Mutating a minibinder against a potassium transporter

The target was a potassium transporter from Thermodesulfobacteriota.

Target sequence: MLVVDRDPAGLAAARDLGVETRRAEAVAFLRDHLGDHPPDWIVPAVPFHLAAAWCLEELGPGLVRHPIPPAVERAVPNPFRAAEDELYASHATWRCPPDCPEPADRCTVTGKPRPGDLFRLLAELDVPPFRPFVLRSHQLAPGVGGYRPETLLALRDALAAHTGPALLATACRCHGVVTGVLRTG

Starting binder sequence: METEQQRRYREIAAKSDLTLLVDDPDFARAVILRLLRAARGEPPSSSDYTPSAGSSFLSQFRNL

Backbone model:
Amino acid sequence: MLVVDRDPAGLAAARDLGVETRRAEAVAFLRDHLGDHPPDWIVPAVPFHLAAAWCLEELGPGLVRHPIPPAVERAVPNPFRAAEDELYASHATWRCPPDCPEPADRCTVTGKPRPGDLFRLLAELDVPPFRPFVLRSHQLAPGVGGYRPETLLALRDALAAHTGPALLATACRCHGVVTGVLRTG
Amino acid sequence: METEQQRRYREIAAKSDLTLLVDDPDFARAVILRLLRAARGEPPSSSDYTPSAGSSFLSQFRNL
Repeated sequence: MLVVDRDPAGLAAARDLGVETRRAEAVAFLRDHLGDHPPDWIVPAVPFHLAAAWCLEELGPGLVRHPIPPAVERAVPNPFRAAEDELYASHATWRCPPDCPEPADRCTVTGKPRPGDLFRLLAELDVPPFRPFVLRSHQLAPGVGGYRPETLLALRDALAAHTGPALLATACRCHGVVTGVLRTG
Repeated sequence: METEQQRRYREIAAKSDLTLLVDDPDFARAVILRLLRAARGEPPSSSDYTPSAGSSFLSQFRNL
């Protein structure tokens, strides 16, 4: 396990737990290390949409932030619009238990089947002219989400082959974040 | 007795090369402790959870 943090205090805390550390900003670390000896799993633990920030860095200036249309906000469960270009969605109106195992067939809180897996719902959004591009976050441990470097690279490559507005999302079965972007070619 | 899901968590946490990209030491500590516990085949613990002053509904999206 490697912990990457730009803050020396966060590195000291990780070292006290016996974990290998590296001082770097998250997006810069991905830019420099995904092409050479990538990890098996990337675990985002940052207060921003990491996959989107990385794609913007990789494909800029040909990729810019773009407002999300209100039709997307109406099409996702329990929307929270954080900015013109950033939308959170969740099947929950509550704070989920941190130990939820994300069962495939039901919510642990309600005991009822999900309306659908959120990563699939977001991939199926039909709000022309926007194209959805969705990265699935997998539960690696209770309350810990992650994704494969190869899947993140494939997301970038799919977005690079697109021209026009897009919905760039990361989601698990229950929660998701959507960033509006424009691929200018 | 370890469940199939706890076995999967242990295999990922103990046998995979994981890179944590962090920007909050309290949240990072919680994630590290959960992964270390999973690597040992242990169930999650409430002691691995430390509420921060900025804890909110949005905190559950930090793993995305």

All structures and binding effects described here were predicted by computation, not measured.

Trial 1 introduced Y9Q+V22L into the binder. Y9 had hydrogen-bonded to target Q139 and rested against target L140, A141 and P142, while V22 touched target V3, D5 and A45. Computed binding went down relative to the starting design, which remained the parent. Q9 kept the hydrogen bond but lost target P142, and binder D23 lost its bonds to target R6 and A45. The larger leucine may have displaced that loop.

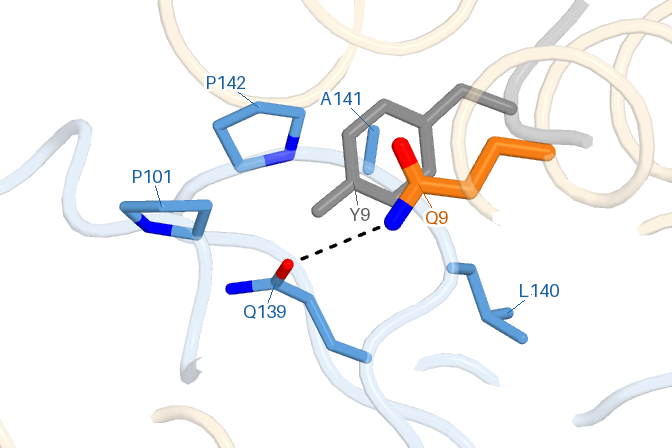
Y9Q is shown near target Q139, L140 and P142, with the old side chain gray, the new one orange and target residues blue. Here and below, any dashes link polar atoms that lie close in one sampled model; the discussion ignores those that don't recur across predictions.

Trial 2 made L20Q+A38P+L64I. L20, on the binder's strand, had contacted target M1, V3 and V43, A38 grazed target A141, and the terminal L64 nestled among target T170, A171 and H175 to V177. The design scored far below the parent and could not be placed reliably on the target. A polar group among hydrophobic neighbours or a proline in a helix could have been responsible.

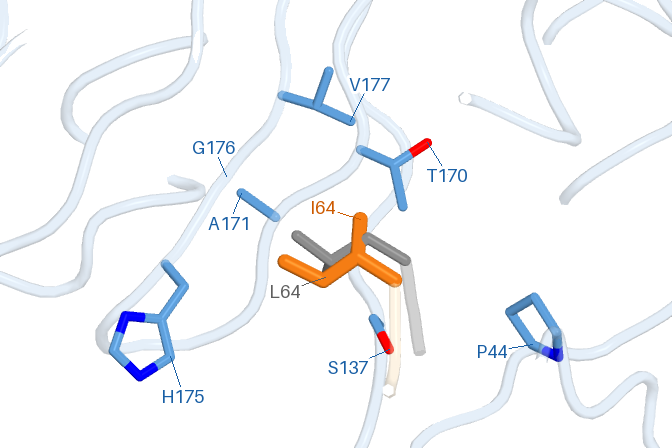
L64I is shown with target T170, A171, H175 and V177.

Trial 3 tested V22T+D23P in the loop after the strand. V22 had touched target V3, D5 and A45, and D23 made a salt bridge to target R6 and a backbone hydrogen bond to target A45. The pair was expected to reduce affinity sharply. T22 hydrogen-bonded to target A45, but P23 kept neither aspartate interaction, probably because proline has no charge or backbone NH.

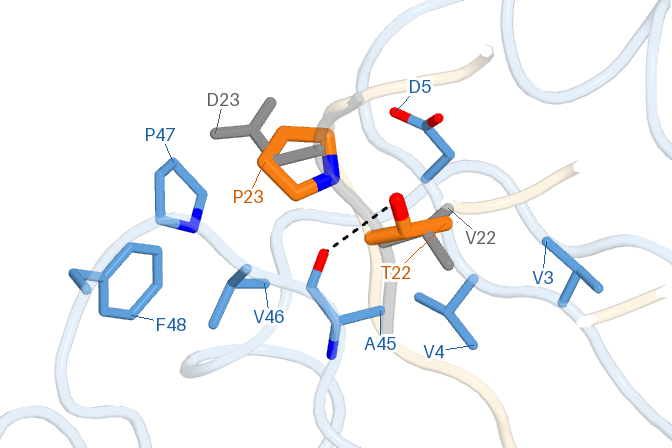
V22T+D23P is shown with target V3, D5, A45 and P47.

Trial 4 combined Y9F+R34K+L35K. Y9 had bonded to target Q139, while in the second helix R34 touched target P98 and V144, and L35 touched target M1 and V144. The variant came out behind in the prediction. F9, lacking a hydroxyl, lost the hydrogen bond, K34 left target P98, and K35 left target V144. Any of these losses could have contributed.

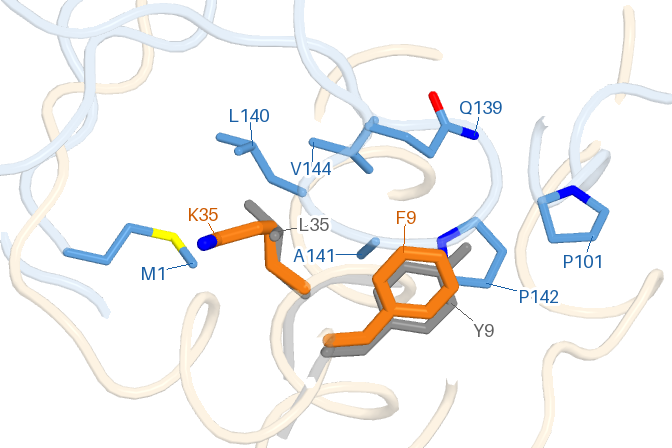
Y9F+L35K is shown with target M1, Q139, L140 and V144.

Trial 5 made V22D+F27H+I32N. V22 had lain beside target D5, F27 against target A45, and I32 among target M1, V3, A14 and L17. Computed binding fell steeply. H27 kept its contact, but D22 put a negative charge near target D5, and N32 retained only target L17. Repulsion and lost hydrophobic packing were the likely costs.

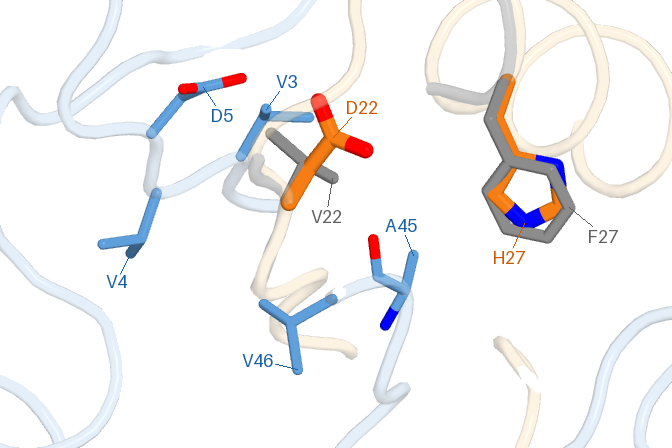
V22D+F27H is shown with target V3, D5 and A45.

Trial 6 tried D17Y+R34W. The backbone of D17, just before the strand, had hydrogen-bonded to target D40 and W41, and R34 leaned on target P98 and V144. The design came out far behind in the prediction. W34 added target G143, while Y17 abandoned the old backbone bonds and paired with target L2. This shift suggested that the start of the strand had been pulled out of position.

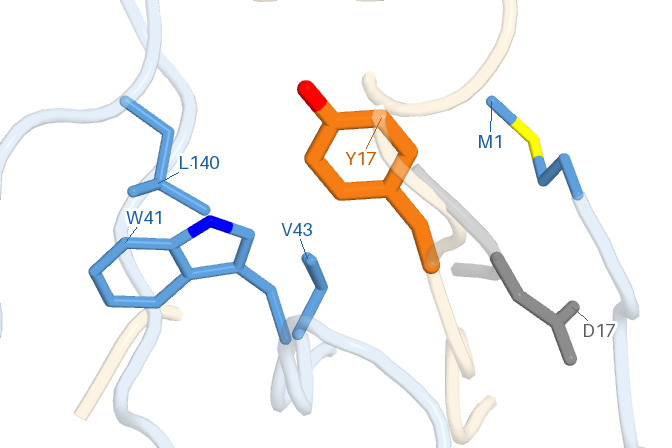
D17Y is shown near target W41 and L140, with the old binder laid onto the new pose.

Trial 7 made L21K+F61I. L21 had filled a pocket lined by target V4, A26, F29, L30 and L50, and F61, in the last helix, met target Y88, A89, H175 and G176. The pair was expected to reduce affinity greatly. No dependable complex emerged, but burying a charged lysine in that hydrophobic pocket was a plausible cause.

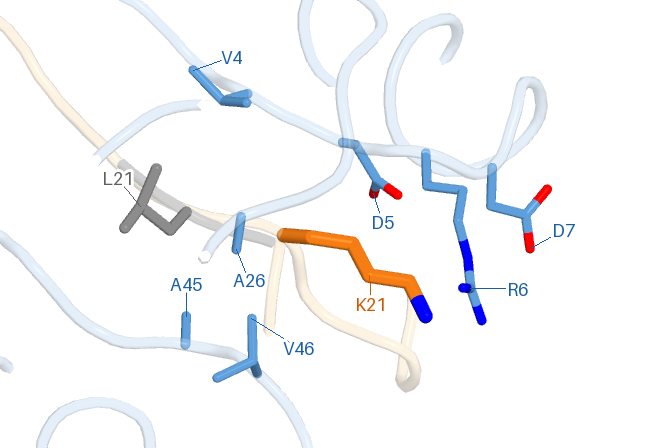
L21K is shown with target V4, A26 and A45.

Trial 8 tested L20P+I32K. Both original side chains had touched target M1 and V3, and the L20 backbone paired with target L2 and V4. The variant scored far below the parent, with its binding geometry unresolved. Proline probably interrupted the strand pairing, and lysine may have suited the nonpolar patch poorly.

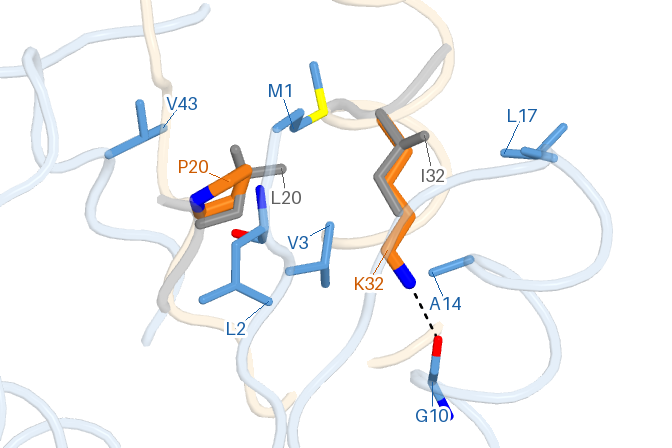
L20P+I32K is shown with target M1, L2, V3 and L17.

Trial 9 made K15M+L20F+I32L. K15 had only brushed target D40, while L20 and I32 shared the surface around target M1 and V3. Computed binding dropped heavily, again without a trustworthy arrangement. Since all the replacements were hydrophobic, side-chain size and shape may also have mattered at this patch.

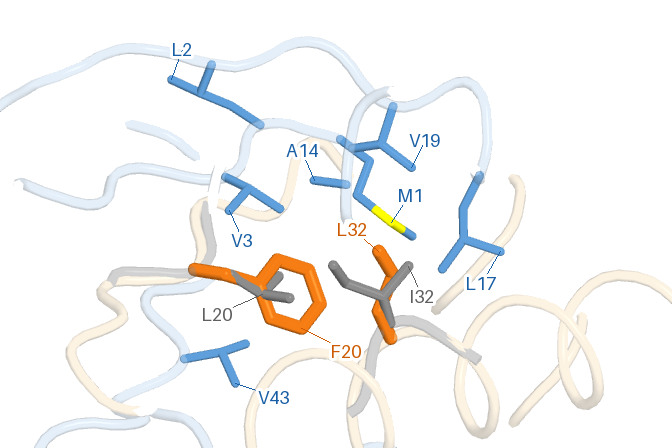
L20F+I32L is shown with target M1, V3, A14 and V43.

Trial 10 introduced I12M+L33F. I12, in the first helix, had contacted target L140, and L33, in the second, target L17. The design scored far below the parent. Both new residues kept those partners, and the modest gains and losses elsewhere did not explain so large a drop.

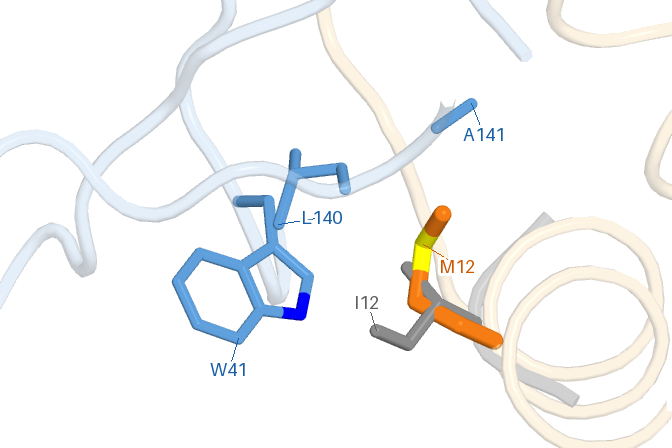
I12M is shown with target W41, L140 and A141.

Trial 11 combined Y9Q+L18I. Y9 had bonded to target Q139, and L18, on the strand, lay against target W41. The pair was expected to enhance affinity and was carried into the new parent. Q9 bonded to both the side chain and backbone of target Q139, and I18 reached target V43 as well as W41. Because Y9Q had also appeared in the unfavorable first trial, the accompanying mutation probably made the difference, perhaps helped by isoleucine's preference for strands.

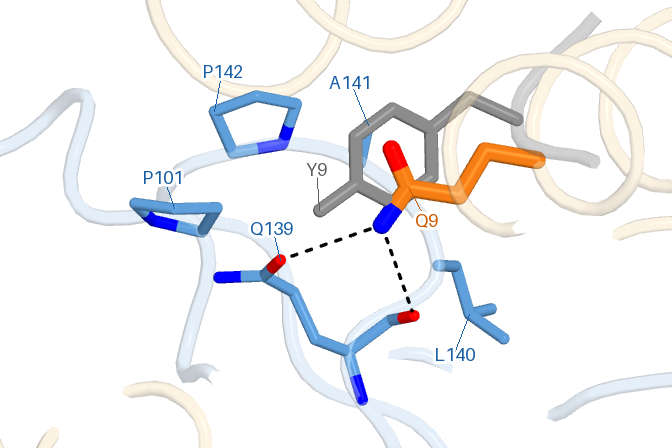
Y9Q is shown with target Q139, L140 and A141.

Trial 12 made I18T+L21Y+L58F. I18 had touched target W41 and V43, L21 occupied its hydrophobic pocket, and L58 met target F80 and Y88. Computed binding went down sharply. T18 lost target W41, and F58 lost target Y88. Y21 kept the pocket contacts, although its bulk and hydroxyl may have been hard to accommodate.

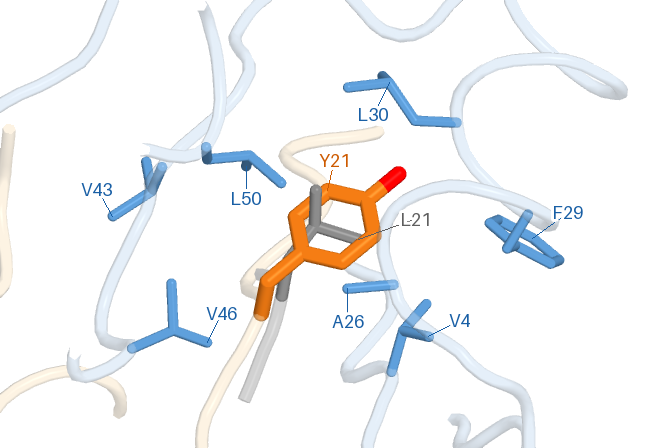
L21Y is shown with target V4, A26, F29, L30 and L50.

Trial 13 tested T19V+L36R+G54F. T19, on the strand, had contacted target F29 and P39, L36 touched target M1, and G54, in the third helix, had no lasting partner. The design came out ahead in the prediction and became the parent. V19 added target L2, R36 hydrogen-bonded to the backbone of target L17, and F54 lay against target P98 while its backbone bonded to target R95. Swapping threonine's hydroxyl for a methyl plausibly suited the nonpolar surroundings, but the gain could not be assigned to one mutation.

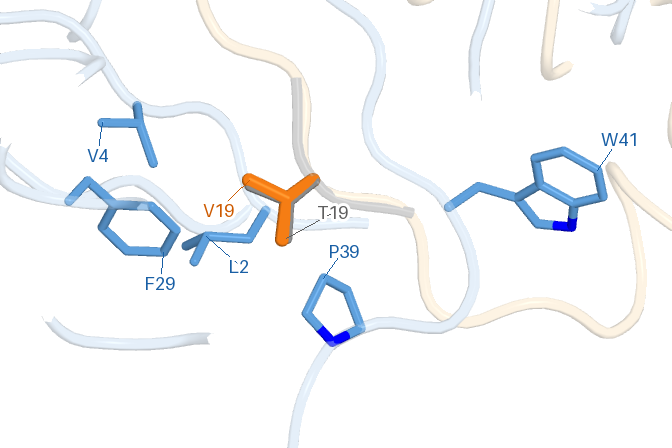
T19V is shown with target L2, F29 and P39.

Trial 14 made L35D+Y49H+F54K. L35 had spanned target M1 and V144, and both aromatic residues touched target P98. The variant scored far below the parent. H49 stayed in contact, but D35 lost target V144 and K54 no longer held on to the target. Placing charges against these nonpolar surfaces was the likely problem.

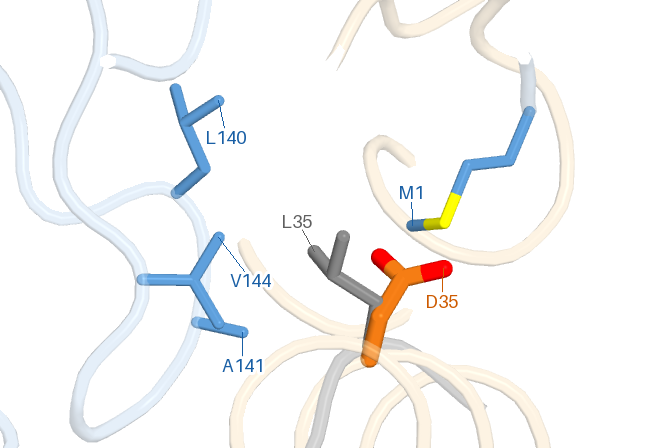
L35D is shown with target M1, L140 and V144.

Trial 15 tried D23E+F57K+F61N. D23 had rested on target V46 and P47, F57 skimmed target F80, and F61 contacted target Y88, H175 and G176. Computed binding went down. E23 formed a salt bridge to target R6 but approached the like-charged target E25, K57 made only glancing contacts, and N61 kept only target Y88. Losing the ring at position 61 may have loosened the binder's tail, where R62 also lost backbone bonds.

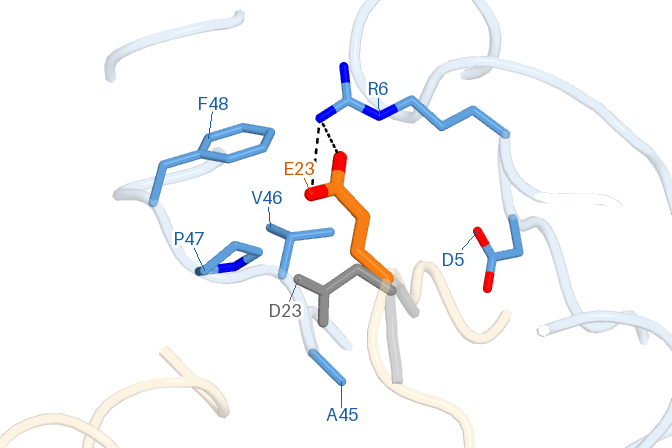
D23E is shown with target R6, V46 and P47.

Trial 16 introduced I18M+A30F. In this parent the I18 side chain had touched only target V43, and A30, in the second helix, made no consistent contact. The design scored above the parent, and both mutations were kept. M18 reached target W41, V43 and L140, and F30 met target P98 and G143. The longer side chains probably covered more nonpolar surface, though their effects were not separated.

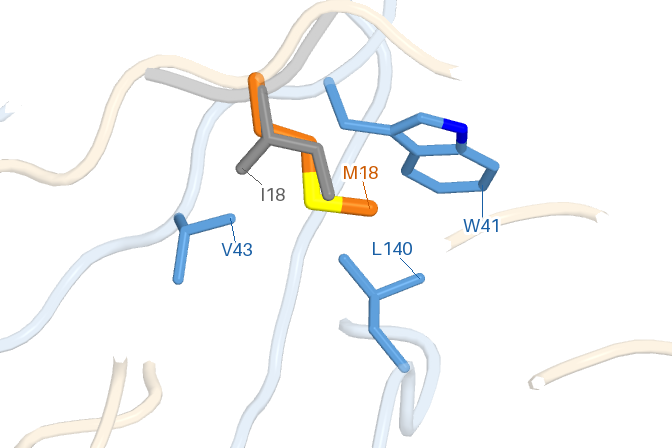
I18M is shown with target W41, V43 and L140.

That design, carrying Y9Q+L18M+T19V+A30F+L36R+G54F, was the best overall and came out far ahead of the start in the prediction.

Final binder sequence: METEQQRRQREIAAKSDMVLLVDDPDFARFVILRLRRAARGEPPSSSDYTPSAFSSFLSQFRNL

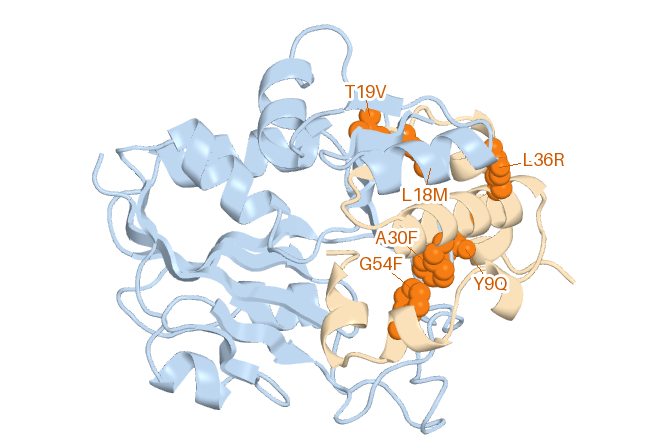
The final complex is shown with the target pale blue, the binder pale orange and side chains that differ from the start as orange spheres.

Against this target, the predictions favored a binder whose residues 17 to 22 paired through their backbone with target L2 and V4 on one side and target D40, W41, V43 and A45 on the other. The preferred side chains were hydrophobic: methionine at 18, valine at 19 and 22, and leucine at 20 and 21. In the second helix, the best design kept I32 and L35 against the nonpolar surface around target M1, with F30 and the more distant F54 covering target P98. Its tail placed L58 and F61 by target Y88 and L64 by target V177, while polar Q9 and R36 supplied hydrogen bonds to target Q139 and L17, respectively.

The predictions disfavored designs with proline in or beside the strand, an acid at binder position 22 near target D5, aromatic rings at binder positions 17, 20 or 21, or polar and charged replacements at binder positions 20, 21, 32, 35, 54 and 61. Since every trial changed several residues together, these preferences for individual positions remained inferences.